# Designing a minibinder against a YbgC/FadM thioesterase

The surface in question combines a β-strand, a neighbouring helix and a glycine-rich loop. It belongs to a YbgC/FadM family acyl-CoA thioesterase from Hyphomicrobiales, and the binder is a 90-residue miniprotein. All structures and binding effects here are computed, and only experiments could confirm them.

Target sequence: MPRQTTKLSNRLIENGHEMEVRVYYEDTDFSGVVYHSNYLKYMERSRTEWLRHLEIFHTDLEKDDSAFAIHRMSLKFGPPAKIDDLLTVRTVLQKLTGARSFLRQEVWRKEGDGSETLLCGADVEVAFINHGGGAKRFPDDLRAKLGG

Starting binder: DDDDEEEEEEEDVDIDIYEKDGELRIHVTAFKYKIKSYKNKDNGEVYQFGPYKSYEVNIILPLTKDSKKIAKKLIEEEIEYLKEELEKEQ

Target residues are marked as such, and all other residues and all mutations are the binder's.

## The binder's strands, helix and tail

Problem. The model cannot place the starting binder reliably, so its contacts are unknown. What follows from Y38I in the second strand and E89M in the C-terminal tail?

Solution. Predicted binding is about the same, and the placement remains uncertain. The starting design stays.

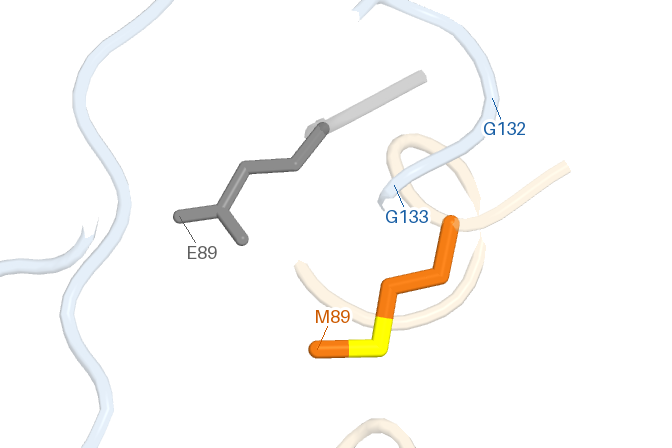
E89M near target G132 and G133, with the old binder laid onto the new pose, the old side chain gray, the new one orange and target residues blue. Throughout, dashed lines are the polar contacts of just the one model drawn; the discussion ignores those that don't recur across predictions.

Problem. What about P62F in the third strand, with K73Q and E78N in the helix, all still without known partners?

Solution. The variant is less likely to bind, by the model, and is dropped. With no dependable pose, contacts cannot explain why.

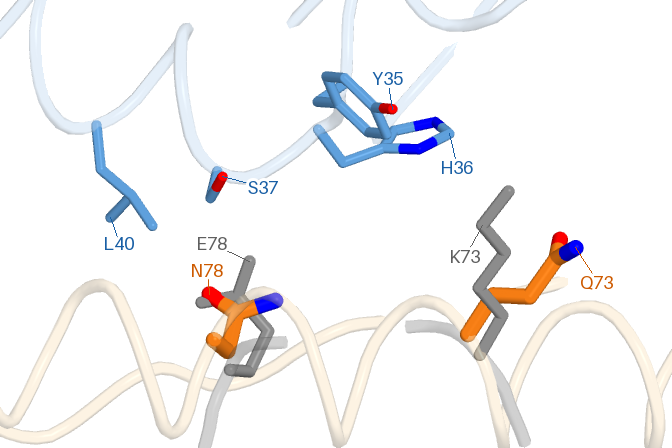
E78N and K73Q with target Y35, H36, S37 and L40.

Problem. Y55R in the third strand and E89R in the tail put arginines into the same unplaced binder. How does it respond?

Solution. Predicted affinity rises, and this becomes the best design so far. A credible pose appears, with R55 hydrogen-bonding to the backbone of target I70 and R89 lying against target G133. Either mutation might help by offsetting some of the binder's negative charge.

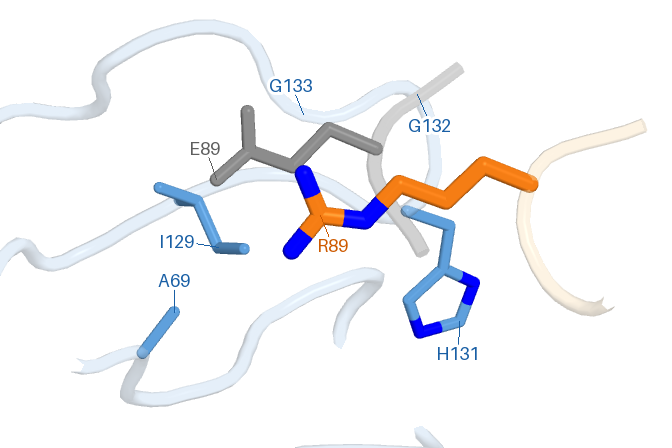
E89R near target I129 and G133, with the old binder laid onto the new pose.

Problem. E23, in the second strand, forms a salt bridge with target K76, and L61, in the third, rests on target F77. What do E23W and L61Q do?

Solution. Predicted affinity falls sharply, and the pose becomes uncertain again. Removing a charge pair while making a hydrophobic contact polar is the likely cause, though their shares are unknown.

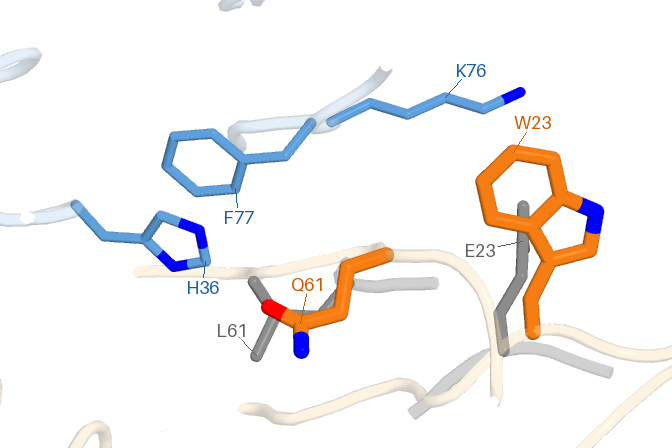
L61Q and E23W with target H36, K76 and F77.

## Along the target's strand and loop

Problem. K53, in the third strand, grazes target H71, R55 bonds to the backbone of target I70, and R89 meets target G133. How do K53H, R55A and R89M fare?

Solution. Predicted affinity hardly moves, so the variant is set aside. H53 bonds to the backbone of target G132, and both H53 and M89 touch target G133. Y81 gains target L40 and E85 gains target I70, but A55 loses the arginine's hydrogen bond. Gains and losses may cancel.

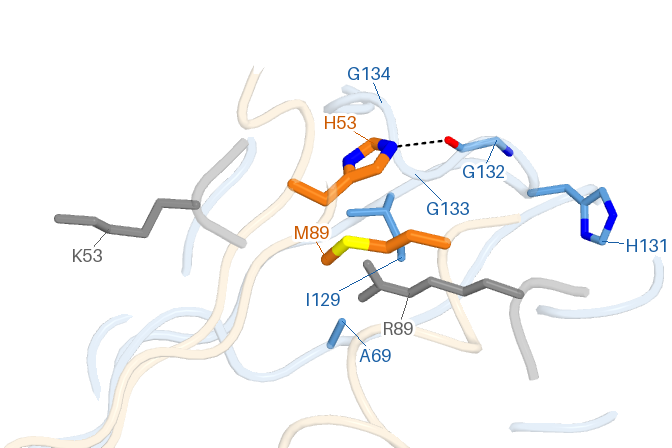
R89M and K53H near target G132 and G133, with the old binder laid onto the new pose.

Problem. K53H now comes with L74I and E78S in the helix. L74 lies against target H36 and S37, while E78 has no lasting partner. What is the result?

Solution. Predicted binding is stronger, and all three mutations are carried forward. The pose shifts, and H53 bonds to the backbone of target G133. I74 keeps only target H36, which I70 leaves, and S78 stays free. Y81 again reaches target L40, and E85 bonds to the backbone of target I70. Better seating of the helix may explain the gain.

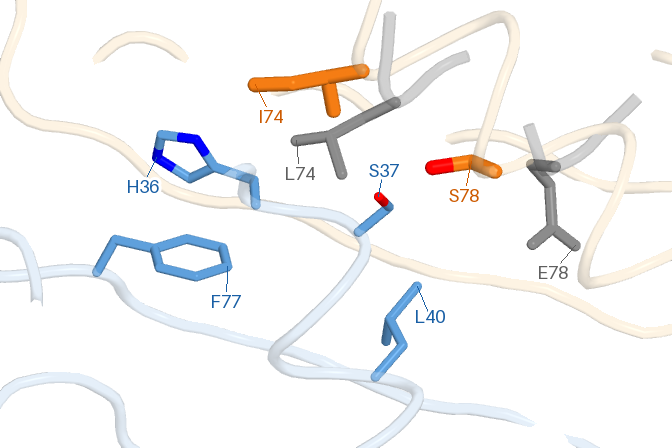
L74I and E78S with target H36, S37, L40 and F77.

Problem. R55 and E85 both bond to the backbone of target I70, and P62 skims target F77. What happens with R55S, P62A and E85T?

Solution. Predicted affinity is lower. S55 preserves its hydrogen bond, but A62 loses touch, and T85 contacts target I70 without bonding. Threonine is probably too short to do the glutamate's job.

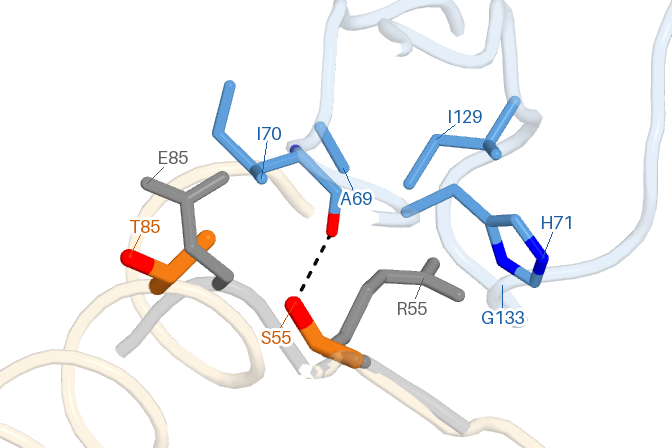
R55S and E85T with target A69, I70 and H71.

Problem. E23 pairs with target K76, and E85 bonds to target I70. What if E23Q and E85M neutralize both?

Solution. Predicted binding weakens. Q23 only brushes the lysine, and M85 lies against target I70 without the hydrogen bond. Side chains of similar length apparently cannot replace these carboxylates, although either loss could dominate.

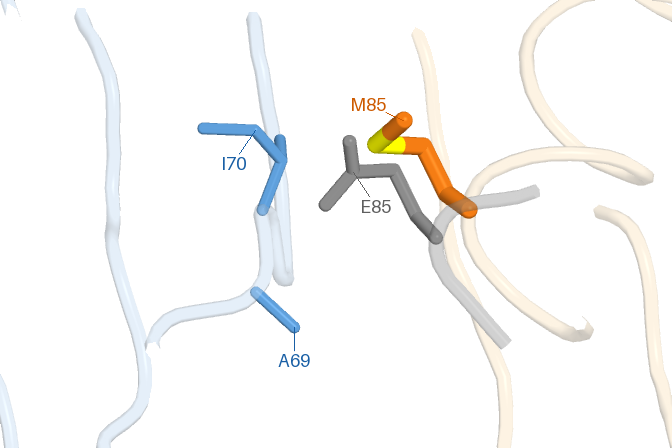
E85M with target A69 and I70.

Problem. Neither E84, in the helix, nor R89 holds a steady contact in the current pose. Do E84K and R89M matter?

Solution. The variant is more likely to bind, by the model, and becomes the best design so far. M89 settles against target G133, while K88 gains target A69 and a bond to the backbone of target F68. K84 has no lasting partner. Methionine may anchor the tail, or the charge reversal may help indirectly.

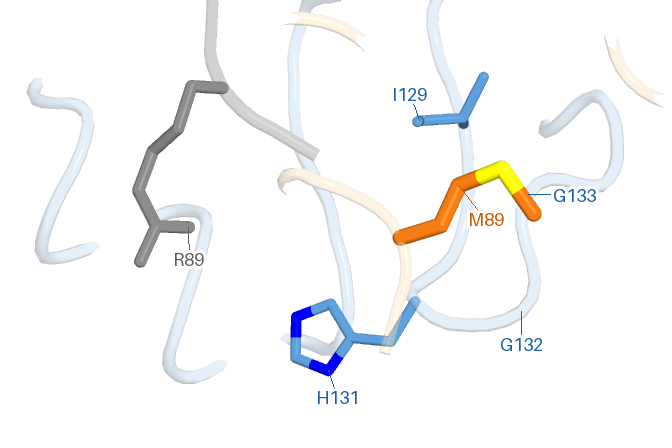
R89M near target I129 and G133, with the old binder laid onto the new pose.

Problem. E23 bridges to target K76, P62 skims target F77, and I74 touches target H36. What comes of E23K, P62L and I74L?

Solution. Predicted affinity is much lower. K23 puts a positive charge beside target K76, plausibly turning attraction into repulsion. L62 finds no stable partner and L61 loses target H36, although L74 adds target F77.

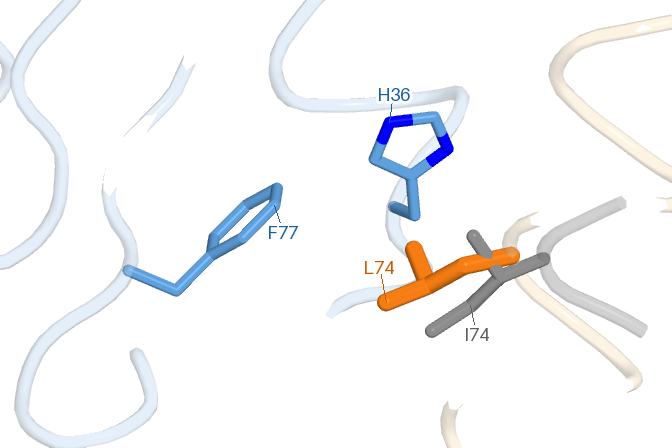
I74L with target H36 and F77.

Problem. E56 pairs through its backbone with target H71 and M73 and forms a salt bridge with target R72. R55 bonds to target I70, and E77, in the helix, to the side chain and backbone of target S37. How do R55Y, E56I and E77D compare?

Solution. Predicted affinity falls. I56 keeps the strand pairing but lacks the salt bridge, and the shorter D77 misses the backbone of target S37. Y55 trades its hydrogen bond for contact with target A69, I70 and H71. The added packing seems not to repay these polar losses.

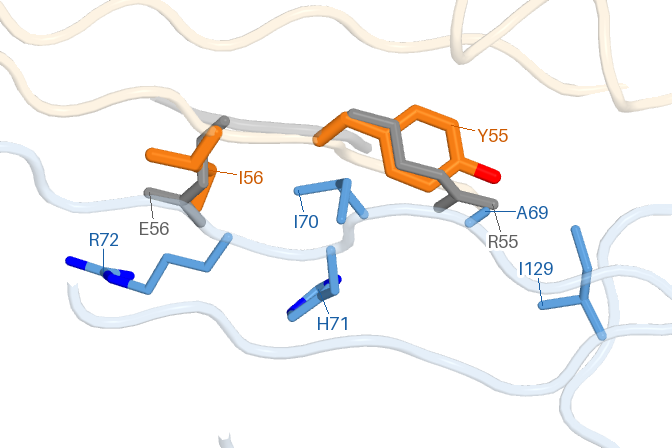
E56I and R55Y with target A69, I70, H71 and R72.

Problem. H53 and M89 meet target G133, the histidine with a hydrogen bond, and R55 bonds to target I70. What do the hydrophobic replacements H53F, R55L and M89L bring?

Solution. The variant is less likely to bind, by the model. F53 touches target I129 and G133 but cannot hydrogen-bond through its ring, and both leucines make only glancing contacts. The loop's exposed backbone probably suits a polar partner at position 53.

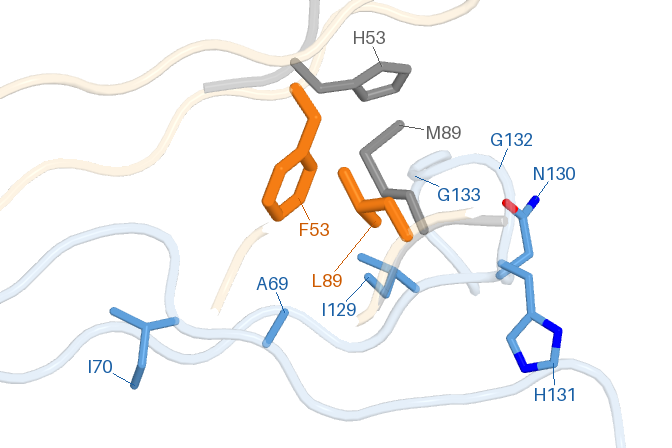
H53F and M89L with target I129, H131 and G133.

## The target's helix and the strand pairing

Problem. E77 bonds to target S37, Y81 touches target L40 and bonds to target R47, and Q90 holds target H131 by backbone and side chain. What is the effect of E77R, Y81T and Q90M?

Solution. Predicted binding is weaker. R77 loses the hydrogen bonds and approaches the like-charged target K41. T81 scarcely reaches target L40, and M90 keeps only the backbone link. Each mutation gives up polar contacts, so each could contribute.

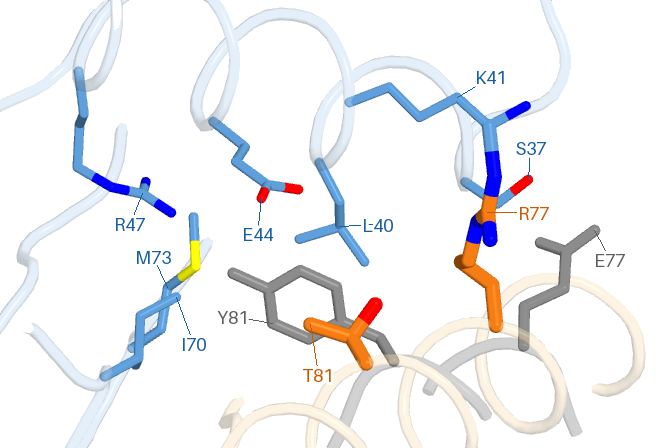
E77R and Y81T with target S37, L40, K41 and R47.

Problem. I60 pairs with the backbone of target L75 and F77 and leans on target K76. E85 bonds to target I70, close to the like-charged target E44, and Q90 holds target H131. What follows from I60S, E85G and Q90E?

Solution. Predicted affinity drops steeply. S60 retains its contacts, but G85 has none that last, and E90 nearly lets go. S54 and K88 also lose their hydrogen bonds to the target. Glycine may loosen the end of the helix, besides removing an anchor.

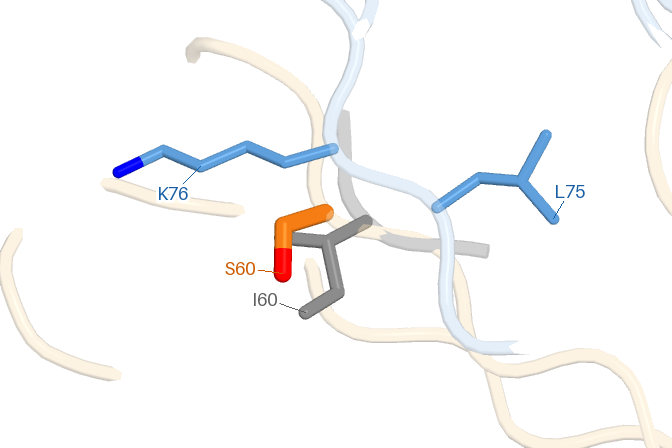
I60S with target L75 and K76.

Problem. I60 lies in the paired strand, and K73, in the helix, rests against target Y35. What do I60L and K73E change?

Solution. Predicted affinity is essentially unchanged, and neither mutation is kept. L60 mirrors the isoleucine's contacts, and E73 adds hydrogen bonds to target H36 and S37. However, E77 loses the backbone of target S37 and S54 loses target H71, which may offset the gains.

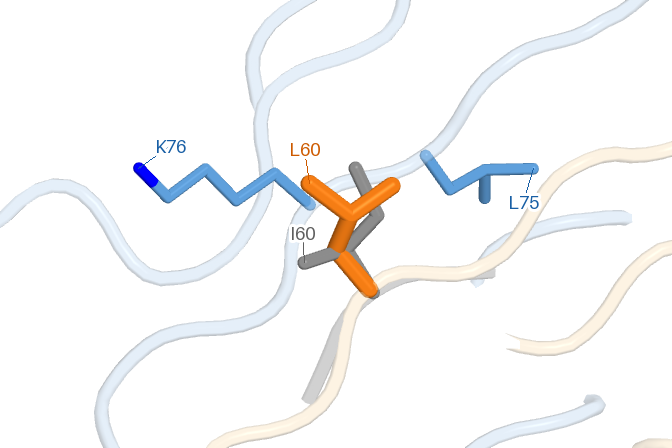
I60L with target L75 and K76.

Problem. E56 bridges to target R72, while I70 grazes target H36 and I74 sits against it. How does the binder take E56D, I70T and I74H?

Solution. Predicted binding is far weaker. D56 keeps the salt bridge, T70 still grazes target H36, and H74 bonds to that histidine and reaches target F77. L61 loses target H36, but the contacts explain little of so large a fall. Polar groups may be costly on this hydrophobic face of the binder's helix.

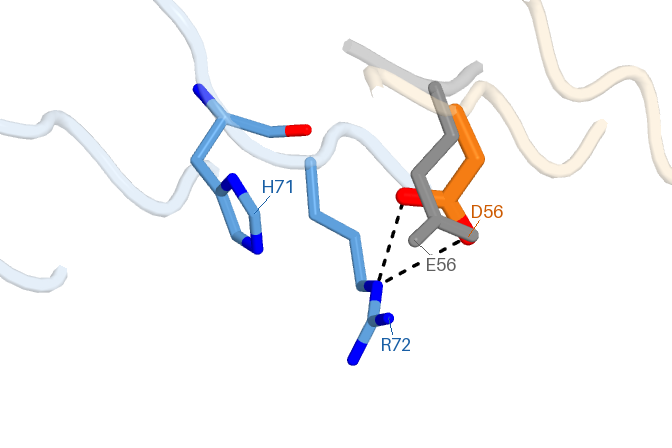
E56D with target H71 and R72.

Problem. R55 bonds to target I70, V57 lightly touches target M73 and L75, and Q90 holds target H131. What results from R55A, V57I and Q90N?

Solution. Predicted affinity is higher, making this the best design so far. A55 gives up its hydrogen bond and N90 keeps only the backbone link, while I57 just reaches target L40. Y81 gains target I70, M89 gains target I129, and H53 moves its bond to target G132. Closer hydrophobic packing may be responsible, but no single mutation can be credited.

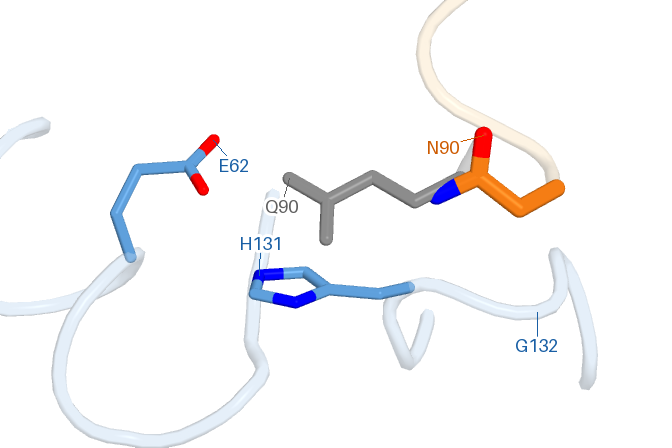
Q90N with target E62, H131 and G132.

Problem. K32, in the second strand, and Y52, in the third, have no regular target partners. What do K32L and Y52K do?

Solution. Predicted binding stays about level, and the variant is set aside. L32 remains free and K52 bonds to the backbone of target G132, but M89 loses target I129 and N90 its link to target H131. One hold on the loop seems to replace another.

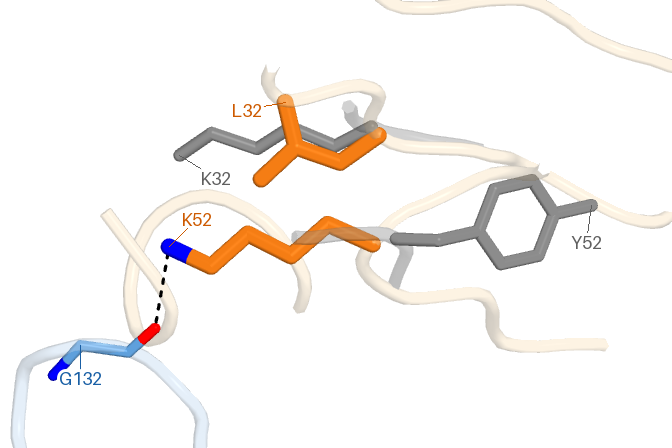
Y52K and K32L with target G132.

Problem. N58 and I60 pair with the target strand, N58 also bonds to target S74, and E85 bonds to target I70. What happens with N58V, I60V and E85V?

Solution. The variant is much less likely to bind, by the model. The backbone pairing at 58 and 60 survives, but the side-chain hydrogen bonds at 58 and 85 disappear. Y81 loses target R47 and M73, and K88 loses target F68. Valine suits strands better than helices, so V85 may also unsettle its neighbours.

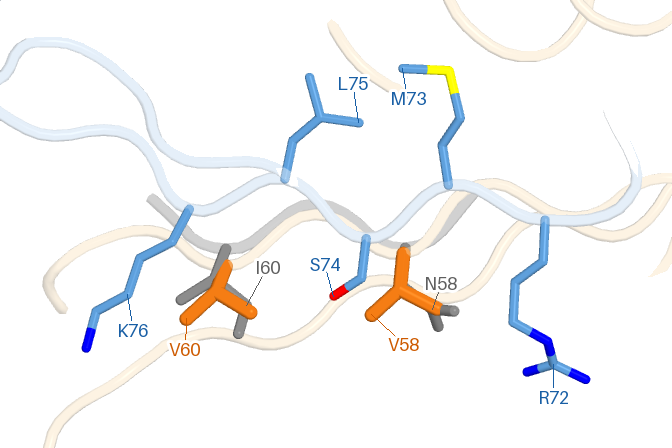
N58V and I60V with target M73, S74, L75 and K76.

## What this target wants from a binder

The best design overall carries K53H, Y55A, V57I, L74I, E78S, E84K, E89M and Q90N. Its predicted binding is far stronger than that of the starting design, and its modelled interface is confident.

Final binder: DDDDEEEEEEEDVDIDIYEKDGELRIHVTAFKYKIKSYKNKDNGEVYQFGPYHSAEINIILPLTKDSKKIAKKIIEESIEYLKKELEKMN

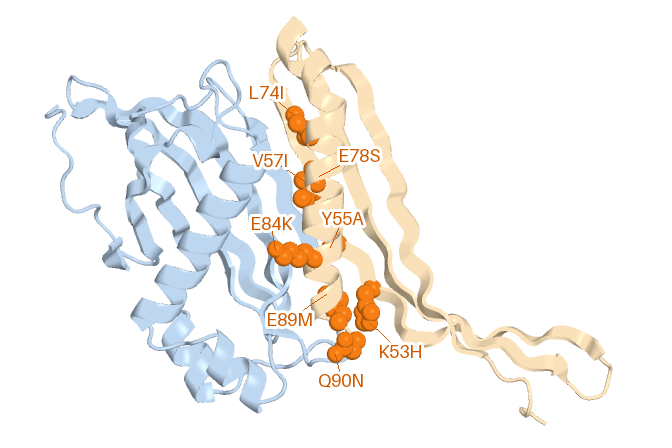
The whole final complex, with the target pale blue, the binder pale orange and side chains that differ from the start as orange spheres.

Because mutations came in groups, preferences at single positions are inferences. The predictions favor a binder strand that pairs with target H71 to F77 through positions 54, 56, 58 and 60. Around it, they favor glutamates at 23 and 56 for target K76 and R72, asparagine at 58 for target S74, and hydrophobic I59 and L61 against target F77. Alanine suffices at 55.

On the binder's helix, they favor isoleucine at 74 against target H36, glutamate at 77 for target S37, and tyrosine at 81 to span target L40, I70, M73 and R47. E85 bonds to the backbone of target I70, and every variant that replaces it has weaker predicted binding, despite the nearby target E44. K88 holds target F68 and A69, while H53, M89 and the backbone of residue 90 engage the target's loop.

The predictions argue against positive charges facing target K76 or K41, polar replacements at 61 or 74, a small residue at 81, and hydrophobic substitutes for the polar side chains at 53, 56, 58 and 85.